# Mutational analysis of a nanobody against a Rhizobium MIP18 family-like protein

The surface covered by the nanobody comprised an exposed β-strand, its neighbouring strands and loops, part of an N-terminal helix and the C-terminal segment of the target, a MIP18 family-like domain-containing protein from Rhizobium. All structures and effects on binding described here were computational predictions, best taken as plausible estimates, and none was measured.

Target sequence: MTTPQPITDSVVLLALRTIHDPEIGTDIVELGLIYQVEIQPDAAVRIVMTTTTRACPASAFIADAVRERLGTIPGIGRITVDLVYEPPWSPDMIGRLVA

Starting nanobody: QVQLVESGGGLVQPGRSLRLSCAASGYTSSILLMAWYRQAPGKQRELVASIFSSGYPKYADSVKGRFTISRDNGKNTVYLQMNSLKPEDTAVYYCNVGDGKYWGQGTQVTVSS

A model of the two together, with the target as the first chain:
């Protein structure tokens, strides 16, 4: 590899699909937990995401897993994970967020 | 940072229609969820409708059958078609991109005889 590929939303989303919700077992993208993927020109990445239940201990674990997994992407810059609860997640979001 | 600009509000009589628009700018990436909220005086901001990048919509019970949310992914723009408007729909309408930290000024909708 002589030229790194740019960090894209596709690369980020593919990486996020390796992270599974420990209670449901489905990956966090398929669950509909990812609300926003923001990528800056300097390859800084901000993830806005929710969890299936508000403010549970698993929320911090998943946010940490996101930071760690994205940190392994070559060329990635600063990683920010913002947990939000509006709009609230519901089970009918499974499989519906990404086309 | 994301900037949100709502438009299309106004004063209308009951039973009439309005179409709201919201453009999200300052983005170089995916907005996977877009939503409309509203806030009437003295009330909390409430979710009206949301739409996923797949095009799948969700609605608050109070607006089902009257309001239609849609989006243009290429323009990062979300729309709210509001039909059969009622006085209780009177509020400032805000769009949001799934991030409760960034809100625009909103657009006022007043339904009054």
């Amino acid at each position: 590899m002589t030229t790194p590929q740019p960090i894209t939303d596709s690369v980020v989303l593919l990486a996020l699909r390796t992270i599974h919700d420990p209670e449901i077992g489905t990956d966090i993208v398929e669950l509909g937990l990812i609300y926003q993927v923001e990528i800056q020109p300097d390859a800084a990445v901000r993830i806005v995401m929710t969890t299936t239940t508000r403010a549970c201990p698993a929320s911090a674990f998943i946010a940490d897993a996101v930071r760690e997994r994205l940190g392994t992407i070559p060329g990635i810059g600063r990683i920010t994970v913002d947990l939000v609860y509006e709009p609230p997640w519901s089970p009918d979001m499974i499989g519906r967020l990404v086309a | 940072q994301v900037q949100l600009v709502e438009s299309g509000g106004g004063l209308v009589q009951p039973g009439r229609s309005l179409r709201l628009s919201c453009a999200a700018s300052g983005y170089t990436s995916s907005i996977l969820l877009m939503a409309w909220y509203r806030q009437a005086p003295g009330k909390q901001r409430e979710l009206v409708a949301s739409i996923f990048s797949s095009g799948y919509p969700k609605y608050a019970d109070s607006v089902k059958g009257r309001f239609t949310i849609s989006r243009d992914n290429g323009k990062n723009t979300v729309y709210l078609q509001m039909n059969s408007l009622k006085p209780e729909d009177t509020a400032v309408y805000y769009c949001n991109v799934g991030d409760g930290k960034y809100w625009g000024q909103g657009t006022q909708v007043t339904v009054s005889s």

Residues were numbered sequentially along each chain, without an antibody numbering scheme. Initially, CDR1 formed backbone hydrogen bonds with the target strand at Y35 and V37, CDR2 lay along target M93 to V98, and D99 of CDR3 formed a salt bridge with target R46. All mutations were in the nanobody, and each mutant was compared with the reference, the best design up to that point.

## G98N

With G98N in CDR3, predicted binding was weaker. Like the glycine, the asparagine only grazed target Y35, V48, V84, E86 and P87. However, the adjacent nanobody D99 lost its salt bridge to target R46, and nanobody S53 lost its backbone pairing with target L97. The added side chain may have displaced the binder without offering anything in return.

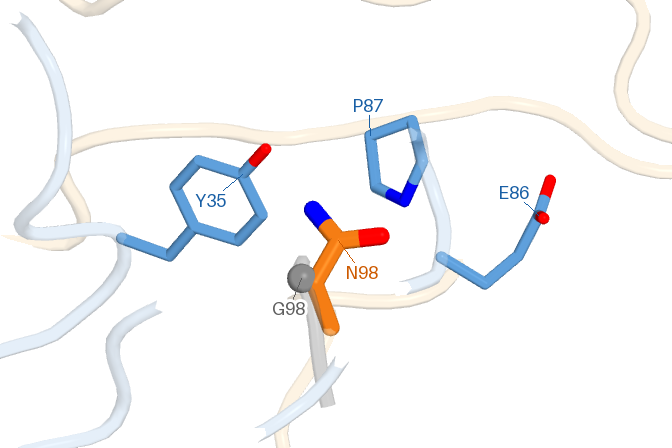
G98N is shown with the old side chain in gray, the new one in orange, and target Y35, E86 and P87 in blue. Only one of the repeated predictions is pictured each time, with dashes for its possible hydrogen bonds; some don't hold up in repeat predictions, and the text doesn't count them.

## I31T+Y56H

The I31T+Y56H mutant, altered in CDR1 and CDR2, underperformed in silico. Position 31 remained in marginal contact with target Y35, and histidine rested against target R96 as tyrosine had. Both side chains became smaller, but the contacts did not explain the decline or identify its source.

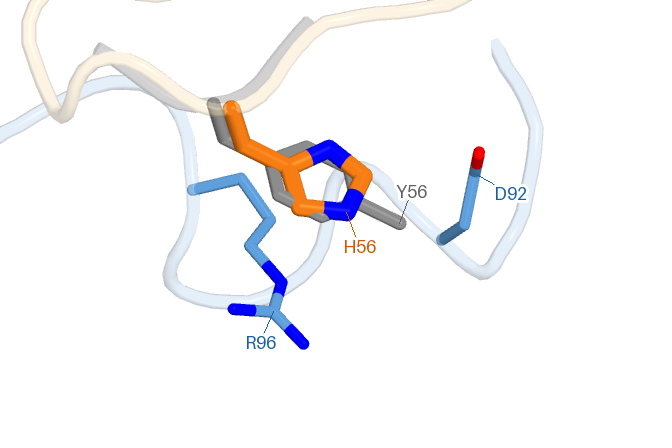
Y56H is shown with target D92 and R96.

## S54G

S54G, in CDR2, was expected to hurt binding. The serine had hydrogen-bonded to the backbone of target R96 and lain against R96 and V98, whereas glycine merely brushed L97. Nanobody L32, F52 and S53 also lost contacts with target L97, suggesting a looser hold on the C-terminal segment, although nanobody Y37 gained contact with target E86.

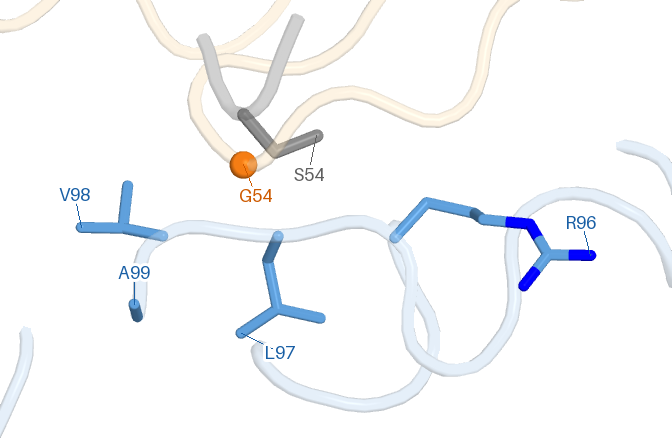
S54G is shown with target R96, L97, V98 and A99.

## P57A

After P57A in CDR2, the modelled interface improved, and this mutant became the reference. Neither proline nor alanine contacted the target consistently, so any benefit was presumably indirect. Removing the proline ring may have given the backbone more freedom to position the neighbouring nanobody residues Y56 and K58.

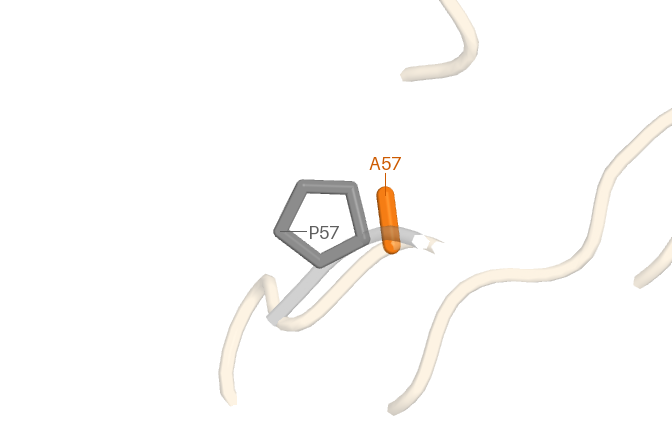
P57A is shown, with no target residue near enough to be drawn.

## G98D

The CDR3 mutant G98D was expected to be a much weaker binder. Whereas glycine had sat lightly against the surface around target Y35, E86 and P87, the mutant could not be placed reliably on the target. Crowding and repulsion between the aspartate and target E86 were plausible causes.

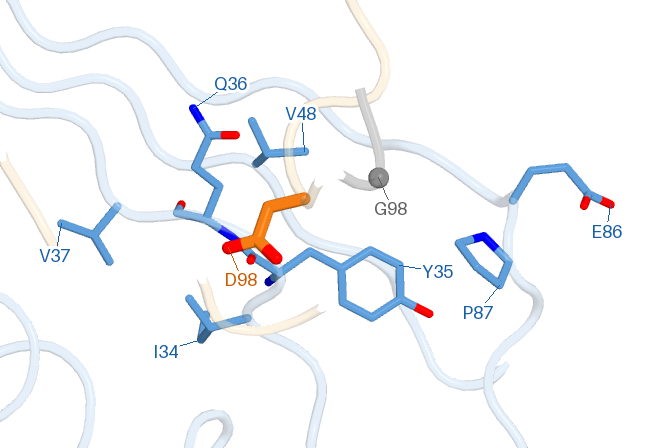
G98D is superimposed on the reference pose, with target residues including Y35, V48, E86 and P87.

## S29G

S29G in CDR1 made predicted binding stronger and was carried forward with P57A. In the reference, the serine had leaned against target E38; glycine made only faint contact with D9, V37 and I39. Meanwhile, nanobody Y27 left target Q40 and P41, settled against Q36 and hydrogen-bonded to Q36 and the V37 backbone. The flexibility of glycine probably let the loop fit the strand more closely.

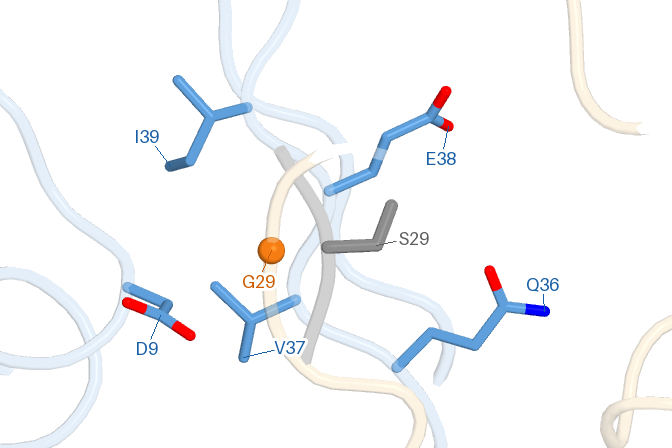
S29G is shown with target D9 and Q36 to I39.

## L33I+S54W

Combining L33I in CDR1 with S54W in CDR2 caused the modelled interface to deteriorate sharply. Isoleucine kept the leucine's backbone bond to target Y35 and its contacts with Y35 and P87. Tryptophan gave up the serine's hydrogen bond to target R96 and found no stable partner. Contacts shifted in both loops, and nanobody S30 lost its backbone bond to target D9. The bulky indole may have fitted poorly, but a cost from the β-branched isoleucine could not be excluded.

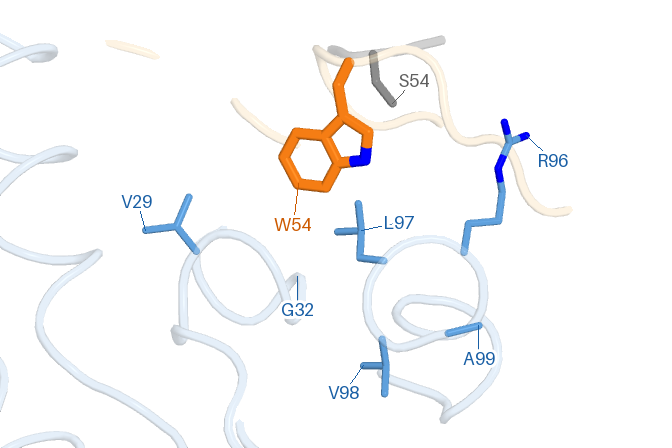
S54W is shown with target V29, G32 and R96 to A99.

## S54G

When S54G was introduced into the current reference, predicted binding was essentially unchanged, and serine was retained. The hydrogen bond to the target R96 backbone disappeared again, leaving glycine loosely beside R96 and V98. This time the contacts with target L97 survived, suggesting that the value of the serine depended on the surrounding design.

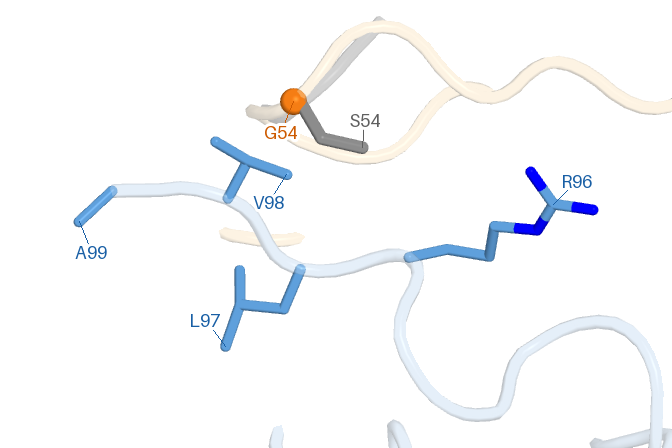
S54G is shown beside target residues R96 to A99.

## S54E+Y56R

The CDR2 mutant S54E+Y56R was expected to be a weaker binder. Glutamate lost the serine's bond to target R96 and made no lasting contact. Tyrosine had hydrogen-bonded to target D92 and lain against D92 and R96; arginine stayed against D92 and bonded to the backbone of D92 and I94, but left R96. The complementary charges thus produced no salt bridges. Nanobody L32 and F52 also withdrew from target L97, and neither mutation could be blamed individually.

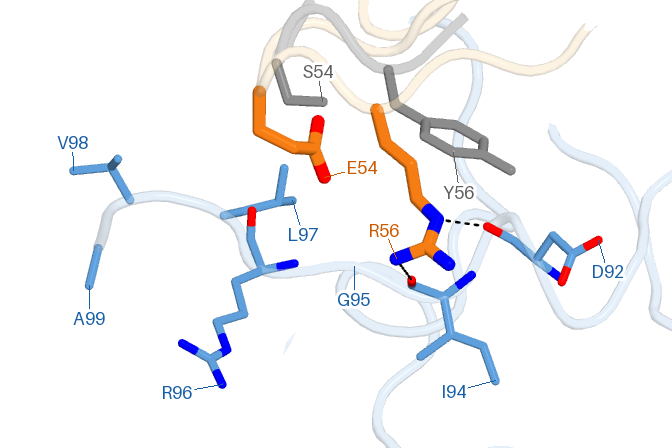
S54E and Y56R are shown with target residues including D92, I94, R96 and L97.

## L33K+A35S

L33K+A35S, in CDR1, underperformed severely in silico. The leucine had lain against target Y35 and P87, with the alanine just reaching P87, but no dependable binding arrangement emerged for the mutant. Placing charged and polar groups against these rings probably removed hydrophobic contact and imposed a desolvation cost, although the contributions were not separated.

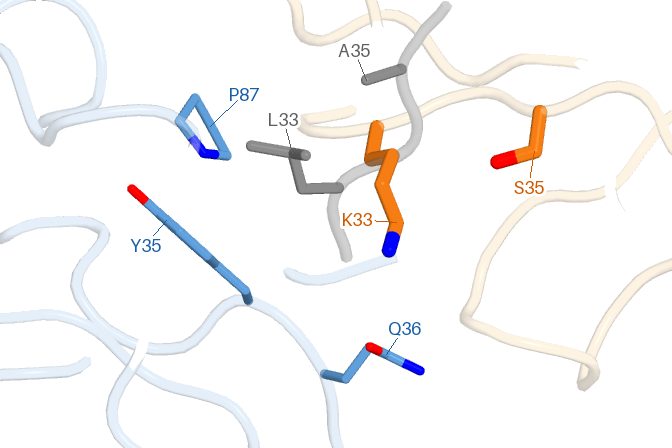
L33K and A35S are shown with target Y35, Q36 and P87.

## A35Y

With A35Y in CDR1, predicted binding was far weaker. The tyrosine made fuller contact with target P87 than alanine had, and nanobody K101 and Y102 reached target R46 and E38, respectively. Yet hydrogen bonds from nanobody Y37 to target E86 and from the nanobody S30 backbone to target D9 were lost. The large ring may have wedged the binder out of position.

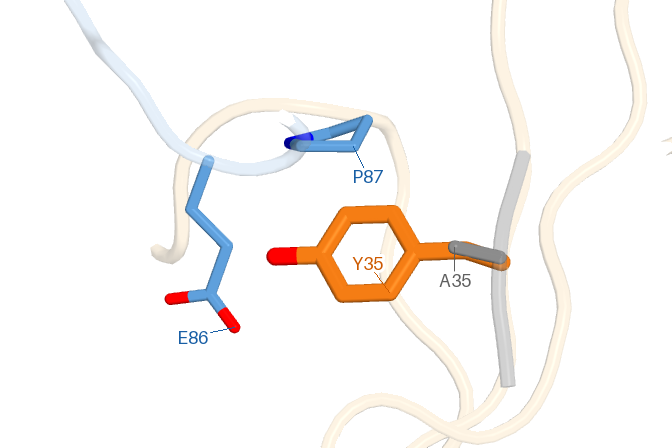
A35Y is shown with target E86 and P87.

## G98N

G98N, now tested in the current reference, was expected to hurt binding substantially. The light contacts of this CDR3 position shifted from target Y35, V84 and P87 toward Q36 and R46. In CDR1, Y27 lost hydrogen bonds to target Q36 and the E38 backbone, and S30 lost its backbone bond to target D9. Together with the earlier substitutions here, this suggested that the site had little room for a side chain.

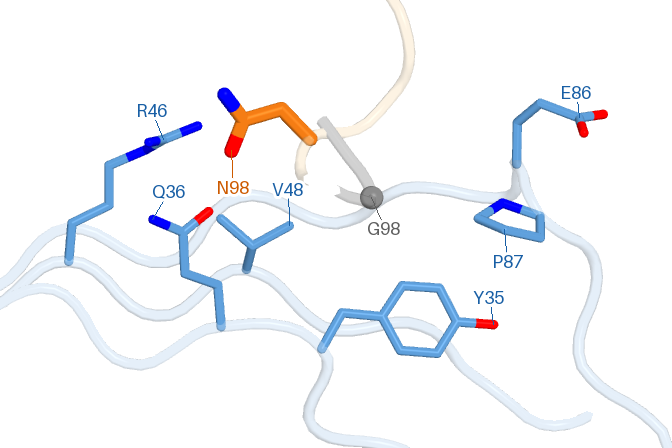
G98N is shown with target Y35, Q36, R46, V48, E86 and P87.

## L32M+Y56H

The modelled interface deteriorated with L32M+Y56H, in CDR1 and CDR2. Methionine preserved the leucine's contacts with target I34, Y35 and L97 and extended to L13 and Q36, but nanobody L33 lost its backbone bond to target Y35. Histidine hydrogen-bonded to target R96 while giving up the tyrosine's interactions with D92. Both mutants containing Y56H had now fallen short, which cast suspicion on the shorter side chain without isolating its effect.

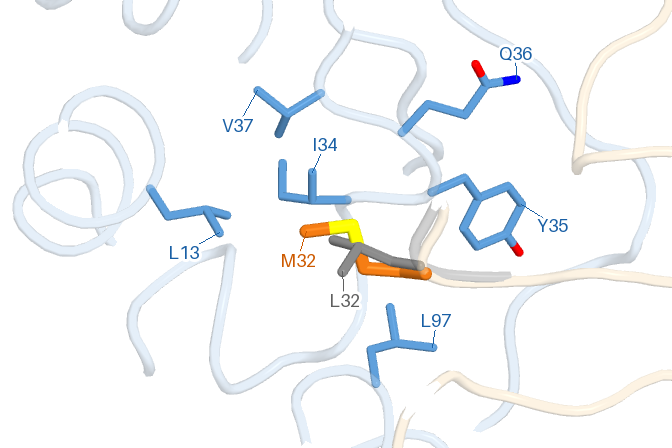
L32M is shown with target L13, I34 to V37 and L97.

## T28H+F52S

T28H+F52S, in CDR1 and CDR2, outperformed the reference in silico and replaced it. Histidine kept the threonine's backbone bond to target I39, though not its close packing there. Phenylalanine had covered target M93, R96 and L97; serine stayed against L97 and hydrogen-bonded to the R96 backbone. Nanobody Y56 gained a hydrogen bond to target R96, and nanobody Y37 reached target P87, while nanobody L32 left target L97 and nanobody L33 lost its backbone bond to target Y35. A small polar residue may have suited the exposed target backbone, but the gain could be credited only to the pair.

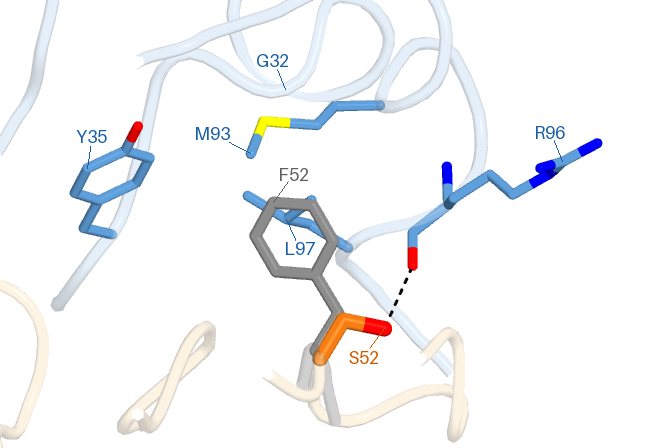
F52S is shown with target G32, Y35, M93, R96 and L97.

## S30Y

Predicted binding was weaker for S30Y in CDR1. The serine had hydrogen-bonded to target D9 through its side chain and backbone. Tyrosine lost these bonds, although it kept the backbone pairing with target V37, lay against D9 and L13 and bonded to the A99 backbone. Nanobody L32 and L33 gained contacts, but nanobody Y37 left target E86 and P87. The added surface apparently did not compensate for a compact polar anchor at D9.

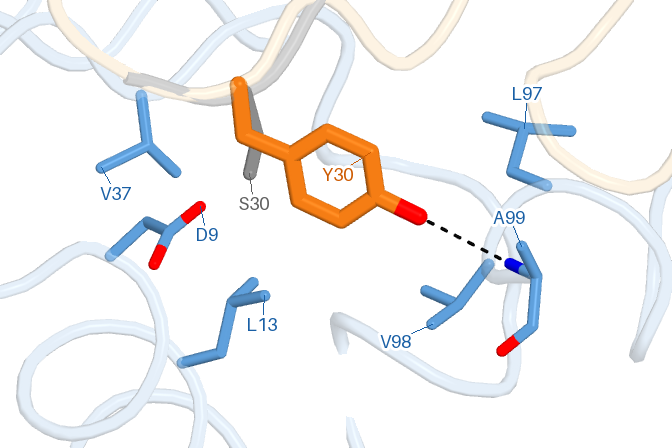
S30Y is shown with target residues including D9, L13, V37 and A99.

## L32I

The CDR1 mutant L32I performed on a par with the reference in silico and was not adopted. Isoleucine retained the leucine's contacts with target I34, Y35 and V98 and added L97. Nanobody L33 and S54 gained backbone bonds to target Y35 and L97, respectively, but nanobody Y37 lost contact with target E86 and P87. These changes may have cancelled out, with either branched residue suiting this hydrophobic patch.

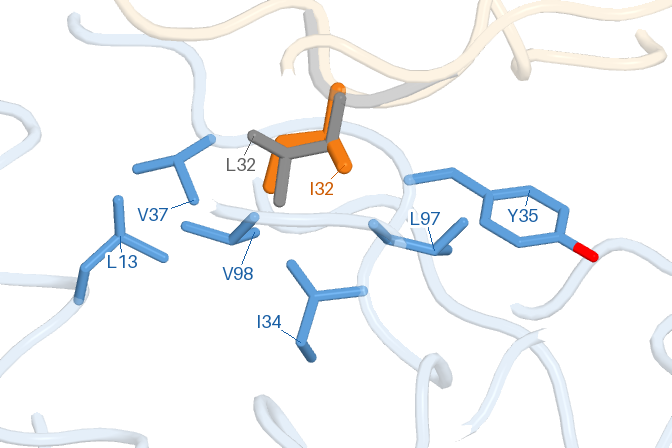
L32I is shown with target L13, I34, Y35, V37, L97 and V98.

## The resulting design and the requirements of the target

The best design carried T28H+S29G+F52S+P57A. It was expected to be a much stronger binder than the starting nanobody, and its interface was modelled with confidence.

Final nanobody: QVQLVESGGGLVQPGRSLRLSCAASGYHGSILLMAWYRQAPGKQRELVASISSSGYAKYADSVKGRFTISRDNGKNTVYLQMNSLKPEDTAVYYCNVGDGKYWGQGTQVTVSS

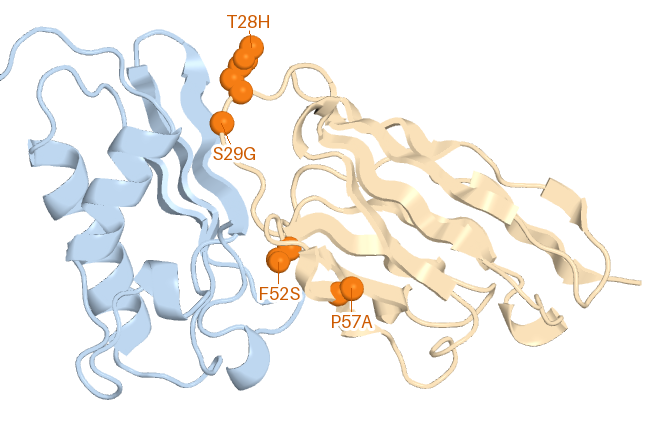
The whole final complex is shown with the target in pale blue, the nanobody in pale orange and the side chains that differ from the start as orange spheres.

The predictions favored a CDR1 that paired its backbone with target Y35, V37 and I39, with a flexible glycine at nanobody position 29 and Y27 bonding to target Q36. Target D9 was best matched by the small hydroxyl side chain of S30. The nonpolar surface of target I34, Y35, P87 and V98 suited leucine or isoleucine at nanobody position 32 and leucine at 33, supported by framework Y37 and L47 around target P87.

Along the target R96 and L97 backbone, the preferred design presented serines at nanobody positions 52 to 54, although S54 was not always needed and F52S was tested only with T28H. Nanobody Y56 bridged target D92 and R96, and alanine was favored over proline beside it. Nanobody K58 and D99 supplied complementary charges for target D92 and R46, respectively, though neither was varied.

The predictions argued against replacing nanobody G98, particularly with an acidic residue near target E86, and against bulky aromatics at nanobody positions 30 and 35. More tentatively, since the evidence came from paired mutations, they disfavored a charge at 33, large residues at 54 and the replacement of Y56.